The target was the Activator of Hsp90 ATPase homologue 1/2-like C-terminal domain-containing protein from Lysobacter.

Target sequence: MTFDGPSTADTASSDRTTHRVDDHSITLRRVLNAPRELVFAAWTDPVQVAKWWGPHGFNSQVRQMDVAVGRMFRICMVASDGAEYPIKGTYQEIVAPERLVYIDDWDDDSKPSQSSRVTVTFAEHGAGKTLLTLEMRFGSIAERVEAEQQEVIPGWGECFERLDALVSAH

Starting binder sequence: MEIAKRILKNSLRNNFNYAYAVYKLAELLEEAENGSGEDSEEERRRKIRYYAEKILYLRRKAGLGEGDEVSRELEEILRRFQ

Computed backbone of the complex, before any changes:
């Protein structure tokens, strides 16, 4: 049975983040009021990542972040009651300050894999601003549909709100 | 959050999709009770219905919820926020 309620985009689209859904990908975009060097640093500094990674109501703990191709990050999103939702990523490409590519998954052997190839680009957007683009690419249309049902669009939208607040305060 | 604890008391607790929906619903219900939050009343009502329906869907997909107390509580929430 397929969930037929209101679109995820409608529920989460109260902010300035936009998104697009294609056969094998979901792409989110947001203009941030910070130069791309600062936005890139927020993605690669574990102290900063802990401040913005996760939807509202979750606080992240960075358990590992080795920012080099072939190395990994491990981040645990922690709910208010202490429940843990660990994720991991393996860096595929790092081109500072403009692009990160990693393969993500749950960091939990008891769960089915829900992996995607994530490409994050940090483009200059006028004076002192960054166009942040995040693309999740899936191995099949079915995997992309499942990711939508996992609320990745509103989840990342809330992460981007926290990221925006963090980098704009500089 | 008392309602979130009841809804999470099952095998879906470790499913992030389910947990996110439950915590979001609990937050929205608290905001509705307190008149707080950034959403208008109409927007909040729509979100409450969305997450309550999502939780019922996920429970049904997992073979949970037909006729149980949690499902009835979620259906009451849907009626309250029509």

All structures and outcomes below were computed, so they are predictions and not measurements.

## Mutant 1: Y20→Q

Y20→Q vs. the running best, at this point the starting design: a large predicted binding advantage to the running best. Y20, on the binder's second helix, had packed against target P55, E151 and E158 and hydrogen-bonded to E158. The mutant could not be placed reliably on the target. Glutamine can also donate a hydrogen bond, but it is shorter and has no ring, which suggested that the reach and flat surface of tyrosine mattered.

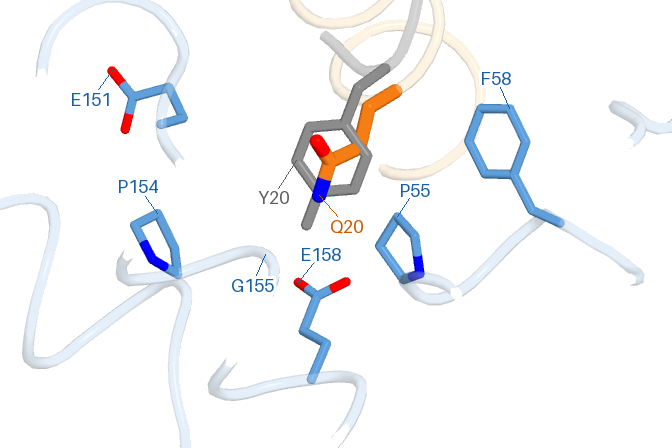
Y20→Q near target P55, E151 and E158, with the old side chain in gray, the new one in orange and target residues in blue. Here and below, any dashes link polar atoms that lie close in one sampled model; only those that persist from model to model count as bonds in the text.

## Mutant 2: Y57→E

Relative to the running best, Y57→E made the predicted interaction neither appreciably stronger nor weaker. Y57, on the binder's third helix, had rested against target M1, T2 and F3, with a hydrogen bond to the M1 backbone. Glutamate made no lasting contact, and binder K47 and Y50 also lost some packing on the target's N-terminal segment. These peripheral contacts apparently contributed little. Y57 was kept.

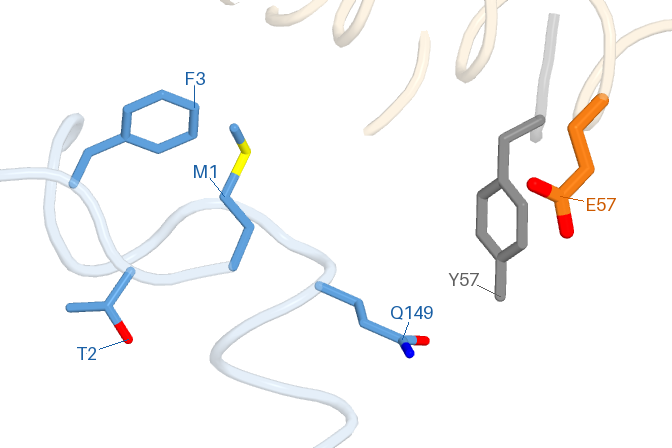
Y57→E beside target M1, T2 and F3.

## Mutant 3: R46→T

R46→T was expected to have essentially no effect on affinity. R46, on the third helix, had no consistent contact with the target. Threonine packed against target P6, while binder K47 and Y50 lost their packing on target T11. The replacement seemed only to exchange minor contacts along the target's N-terminal segment, and it was not carried forward.

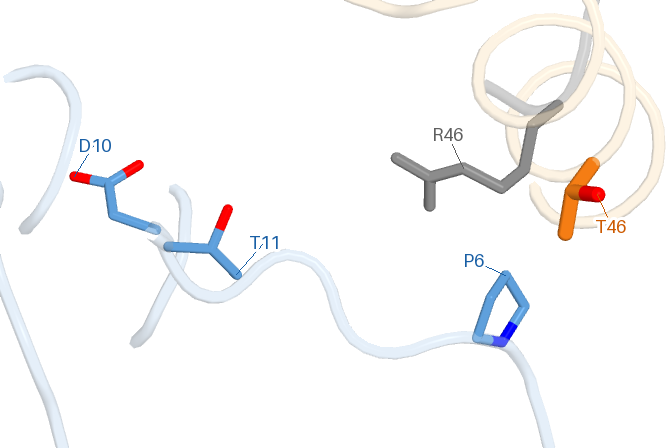
R46→T near target P6, D10 and T11.

## Mutant 4: Y23→K

By the model's reckoning, the Y23→K mutant was a weaker binder than the running best. Y23, on the second helix, had packed against target F58 and A79 and hydrogen-bonded to D81. The lysine mutant had no dependable binding mode. A positive charge might in principle pair with D81, but a flexible chain was probably a poor substitute for a ring that both covered nonpolar surface and held a hydroxyl in place.

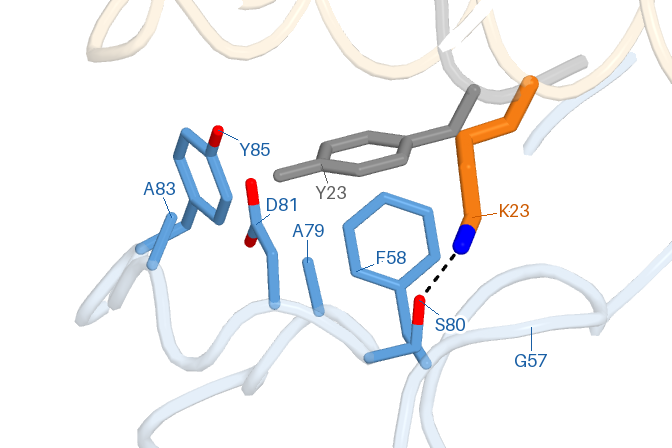
Y23→K near target F58, A79 and D81.

## Mutant 5: F16→L

The predicted affinity conferred by F16→L trailed far behind that of the running best. F16, on the second helix, had sat in a hydrophobic pocket formed by target P55, F58, M77, Y85 and W106. With leucine, the position of the binder became uncertain. Hydrophobicity alone appeared insufficient, perhaps because the smaller, branched side chain could not fill a site lined with aromatic rings.

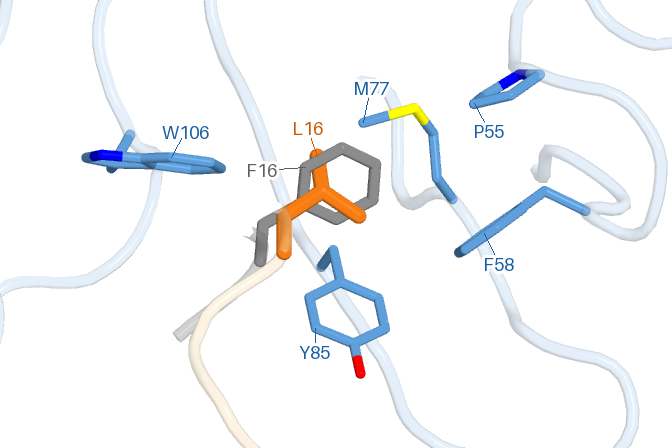
F16→L among target P55, F58, M77, Y85 and W106.

## Mutant 6: K54→W

In predicted binding, K54→W vs. the running best came out heavily in favor of the running best. K54, on the third helix, had packed against target F3, hydrogen-bonded to the Q149 backbone and formed a salt bridge with E151. No trustworthy complex emerged for the mutant. Tryptophan cannot form that salt bridge, and its rigid bulk may have been hard to fit where the slender lysine had been.

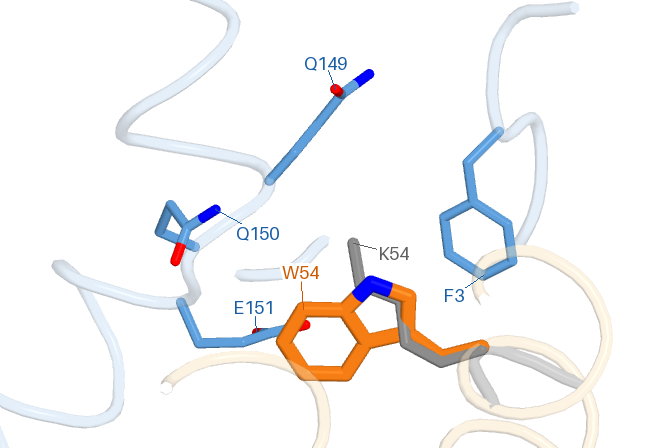
K54→W near target F3, Q149 and E151, with the mutant laid onto the earlier design's pose.

## Mutant 7: N17→V

Relative to the running best, N17→V made the modelled interaction much stronger. N17, on the second helix, had hydrogen-bonded to the backbone of target Q149 and packed against Q150. Valine gave up the hydrogen bond but packed against both Q150 and E151. Binder Y20 gained contact with target F58, while binder Y50 and K54 lost some packing on the N-terminal segment.

A compact nonpolar group probably suited the carbon-rich portions of Q150 and E151, and it would cost less to bury than an amide. This mutant became the running best.

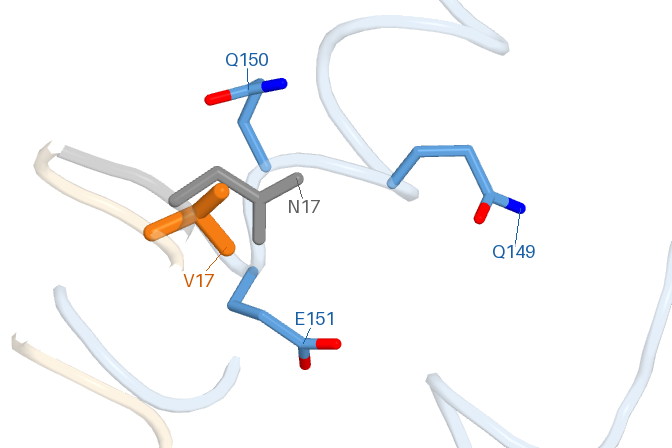
N17→V beside target Q149, Q150 and E151.

## Mutant 8: R13→Q

No real effect on affinity was expected from R13→Q. In the running best, R13, in the loop before the second helix, formed a salt bridge with target D81 and hydrogen-bonded to its backbone, while its own backbone bonded to target Y85. Glutamine held none of these contacts. The binder shifted, and its N14 exchanged a backbone hydrogen bond to target K111 for a bond to S110. The new arrangement may have offset the losses. R13 was retained.

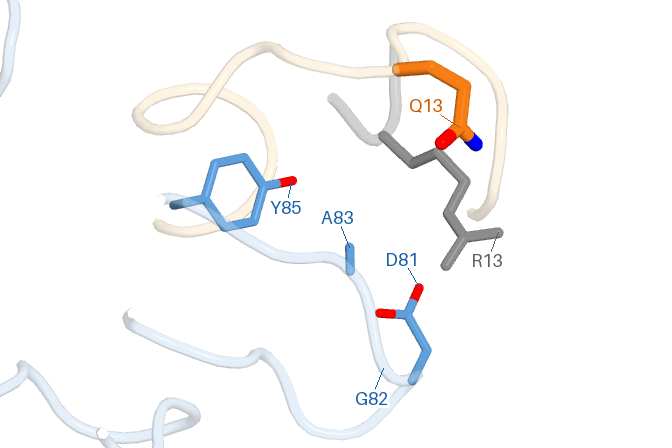
R13→Q near target D81, A83 and Y85.

## Mutant 9: R13→L/Y50→L

The model rated the R13→L/Y50→L mutant a far weaker binder than the running best. R13 had engaged target D81 and Y85, while Y50, on the third helix, had packed against target A9 and E151 and hydrogen-bonded to E151. Neither leucine stayed in contact with the target. Polar interactions with both acidic residues disappeared together, so the decline could not be assigned to either replacement alone.

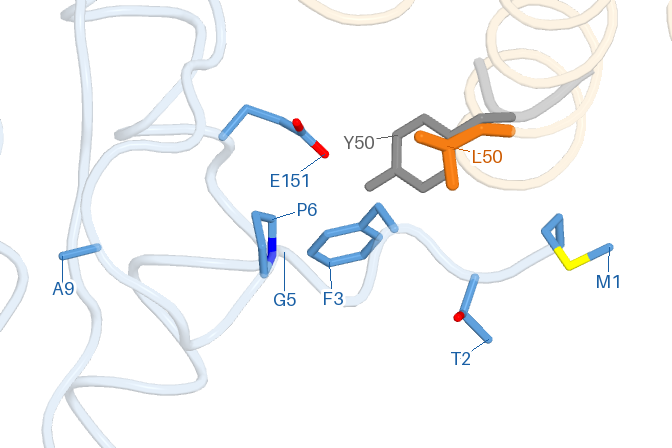
Y50→L near target P6, A9 and E151.

## Mutant 10: Y50→F

With Y50→F, the computed affinity fell well short of that of the running best. The replacement kept the ring but removed the hydroxyl that had bonded to target E151, and the mutant had no reliable placement on the target. This pointed to the hydrogen bond as an important part of the role of Y50. Its loss could also have accounted for the preceding double mutant's result, although leucine at position 13 was never tested alone.

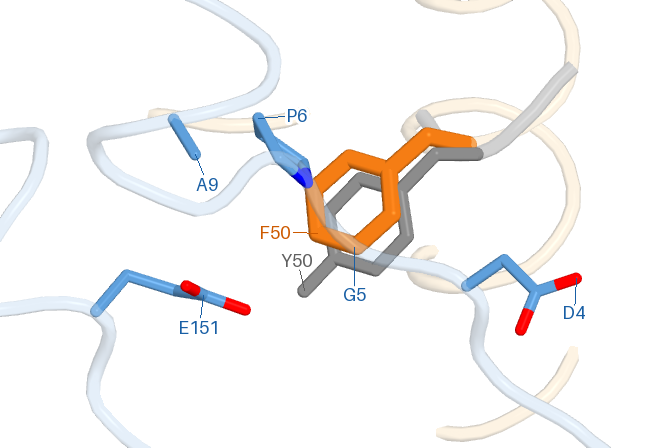
Y50→F near target P6, A9 and E151.

## Mutant 11: F16→Y

F16→Y vs. the running best: the predicted binding advantage went to the mutant. Tyrosine preserved the packing against target F58, M77, Y85 and W106, though not P55. Binder Y50, K54 and Y57 all gained packing on target F3, while hydrogen bonds from binder N14 to target K111 and from binder Y23 to target S80 were lost.

The added hydroxyl had no identified partner, so the contacts did not fully explain the gain. The longer aromatic side chain may have seated the binder a little differently. Y16 joined V17 in the running best.

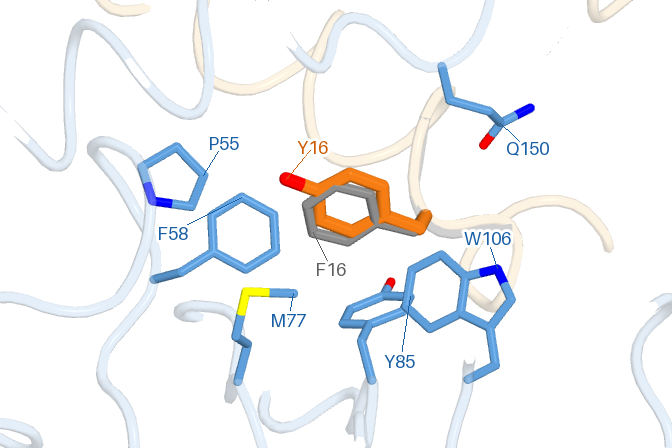
F16→Y among target F58, M77, Y85 and W106.

## Mutant 12: N15→D

Compared with the running best, N15→D left the predicted strength of the interaction about the same. Position 15, in the loop before the second helix, only grazed target Y85 with either side chain. The added negative charge was probably too far from the target to matter. N15 stayed.

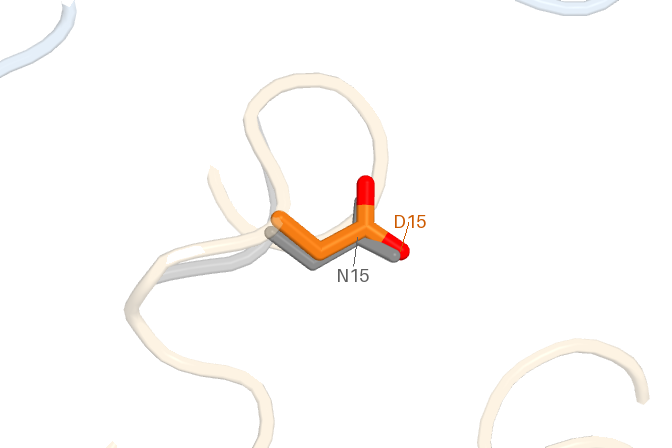
N15→D, with no target residue close enough to be drawn.

## Mutant 13: Y20→A/Y57→L

The expected effect of Y20→A/Y57→L on affinity was strongly detrimental. Y20 had packed against target P55, F58, E151, P154 and E158 and hydrogen-bonded to E158. Y57 had contacted the target's N-terminus, from M1 to F3. The double mutant could not be positioned with confidence. The earlier single replacements made the loss of Y20 the likelier cause, but neither of these replacements was tested separately.

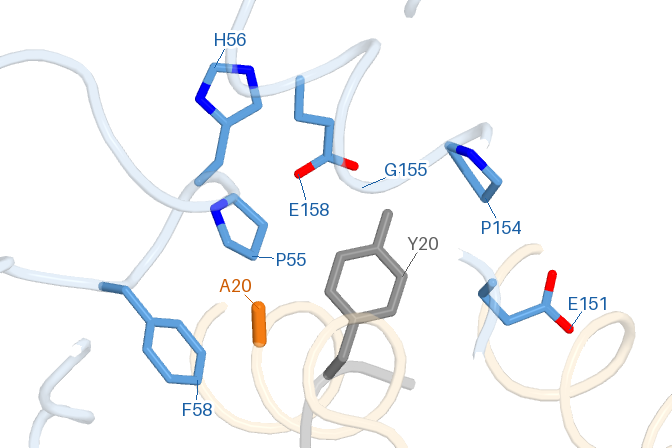
Y20→A near target P55, F58, E151, P154 and E158.

## Mutant 14: L8→M/N14→S

According to the model, the L8→M/N14→S mutant was a stronger binder than the running best. L8, on the first helix, had only brushed target D81, and methionine lightly touched D81 and Y85. In the loop, N14 had made glancing contact with target A83, Y85 and K111, whereas S14 restored the backbone hydrogen bond to K111. Binder Y23 also gained a hydrogen bond to target D81.

The smaller serine may have let the loop settle against the target, but the contributions of the replacements could not be separated. Both were carried into the running best.

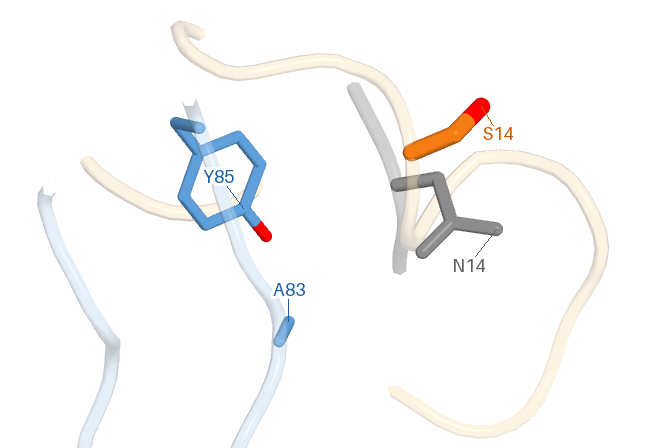
N14→S near target A83 and Y85.

## Mutant 15: Y16→F

The affinity predicted for Y16→F trailed that of the running best. Phenylalanine kept the pocket contacts and recovered packing on target P55. However, binder Y23 lost its packing on target S80 and its hydrogen bond to the D81 backbone, and binder Y50 lost contact with target G5. This reversal confirmed the preference for tyrosine in a second background, and again suggested that position 16 influenced how the rest of the binder sat.

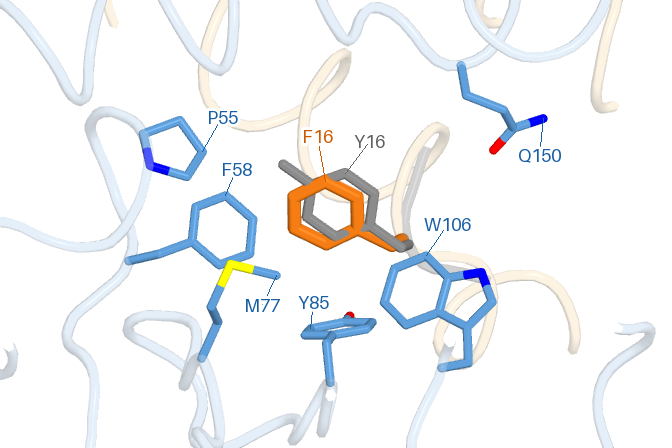
Y16→F among target P55, F58, M77, Y85 and W106.

## Mutant 16: R13→E

Between R13→E and the running best, predicted binding favored the running best. Glutamate kept the backbone hydrogen bond to target Y85 but lost arginine's interactions with D81 and its packing on A83. Binder Y23 also lost a hydrogen bond to D81. Since neutral glutamine had been tolerated in an earlier background, repulsion from D81 was a more plausible explanation than the missing salt bridge alone.

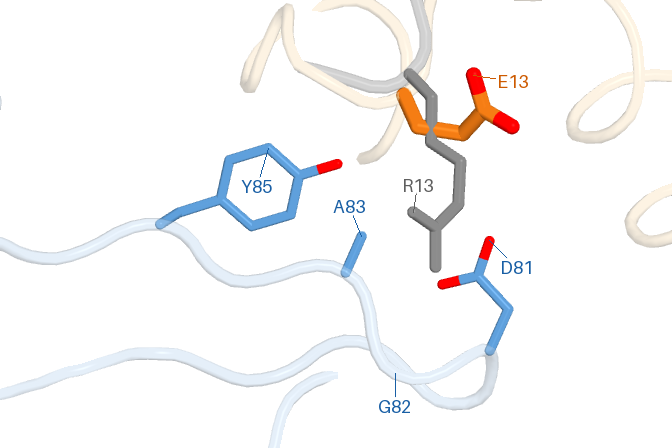
R13→E near target D81, A83 and Y85.

## Mutant 17: Y23→R

Relative to the running best, Y23→R weakened the computed interaction. Tyrosine had packed against target A79 and S80 and hydrogen-bonded to both the side chain and backbone of D81. Arginine turned instead toward target H56, packing against it and bonding to its backbone, and formed a salt bridge with E158. Binder E27 lost its own hydrogen bond to H56.

The new interactions apparently did not make up for those given up. As with lysine, a flexible cation seemed unable to stand in for tyrosine here.

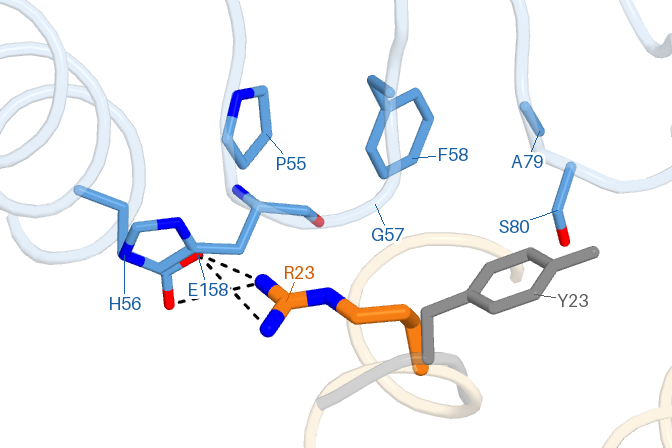
Y23→R near target H56, A79, S80 and E158.

## Mutant 18: Y51→H

Y51→H was expected to be highly detrimental to affinity. Y51, on the third helix, had only skimmed target T8, E151 and P154, and histidine made no persistent contact. Binder Y23 lost packing on target S80, and binder E27 lost its hydrogen bond to target H56. These modest changes did not explain so large a decline. Y51 may have supported the arrangement of the binder's helices, but that remained a guess.

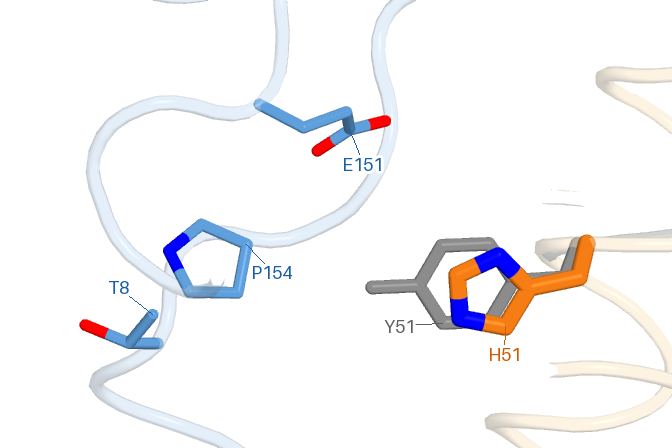
Y51→H near target T8, E151 and P154.

## Final design

The best design overall was mutant 14, which differed from the start by L8→M/N14→S/F16→Y/N17→V. It had a confidently modelled interface and was predicted to bind far better than the starting design.

Final binder sequence: MEIAKRIMKNSLRSNYVYAYAVYKLAELLEEAENGSGEDSEEERRRKIRYYAEKILYLRRKAGLGEGDEVSRELEEILRRFQ

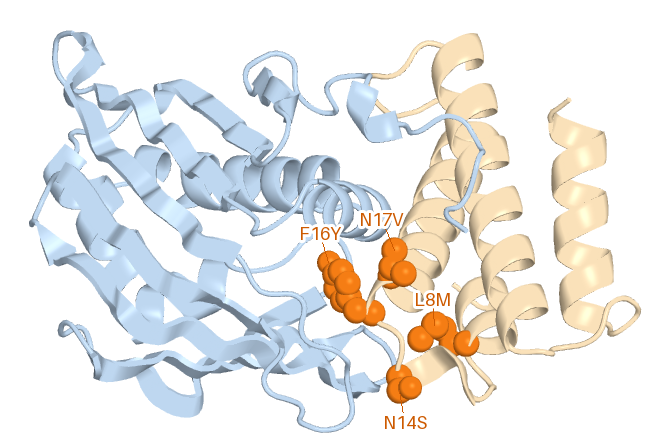
The whole final complex, with the target in pale blue, the binder in pale orange and the side chains that differ from the start as orange spheres.

## What the target wanted from a binder

The predictions favored an aromatic anchor at binder position 16, packed among target F58, M77, Y85 and W106. Tyrosine did better than phenylalanine, and leucine did much worse. At position 17, they strongly favored nonpolar valine over asparagine against target Q150 and E151.

Around this center, they favored tyrosines that combined ring packing with a hydrogen bond to an acidic residue: binder Y20 with target E158, binder Y23 with target D81, and binder Y50 with target E151. Binder K54 added a salt bridge to E151. Position 13, near target D81, accepted arginine or neutral glutamine. M8 and S14 were favored as a pair, and Y51 was worth keeping despite its faint contact. Binder positions 15, 46 and 57 tolerated the single replacements tried.

The changes the predictions advised against were removing the ring at 16 or 20, removing the hydroxyl at 50, placing a flexible positive side chain at 23 or a negative one at 13, and introducing histidine at 51 or bulky tryptophan at 54.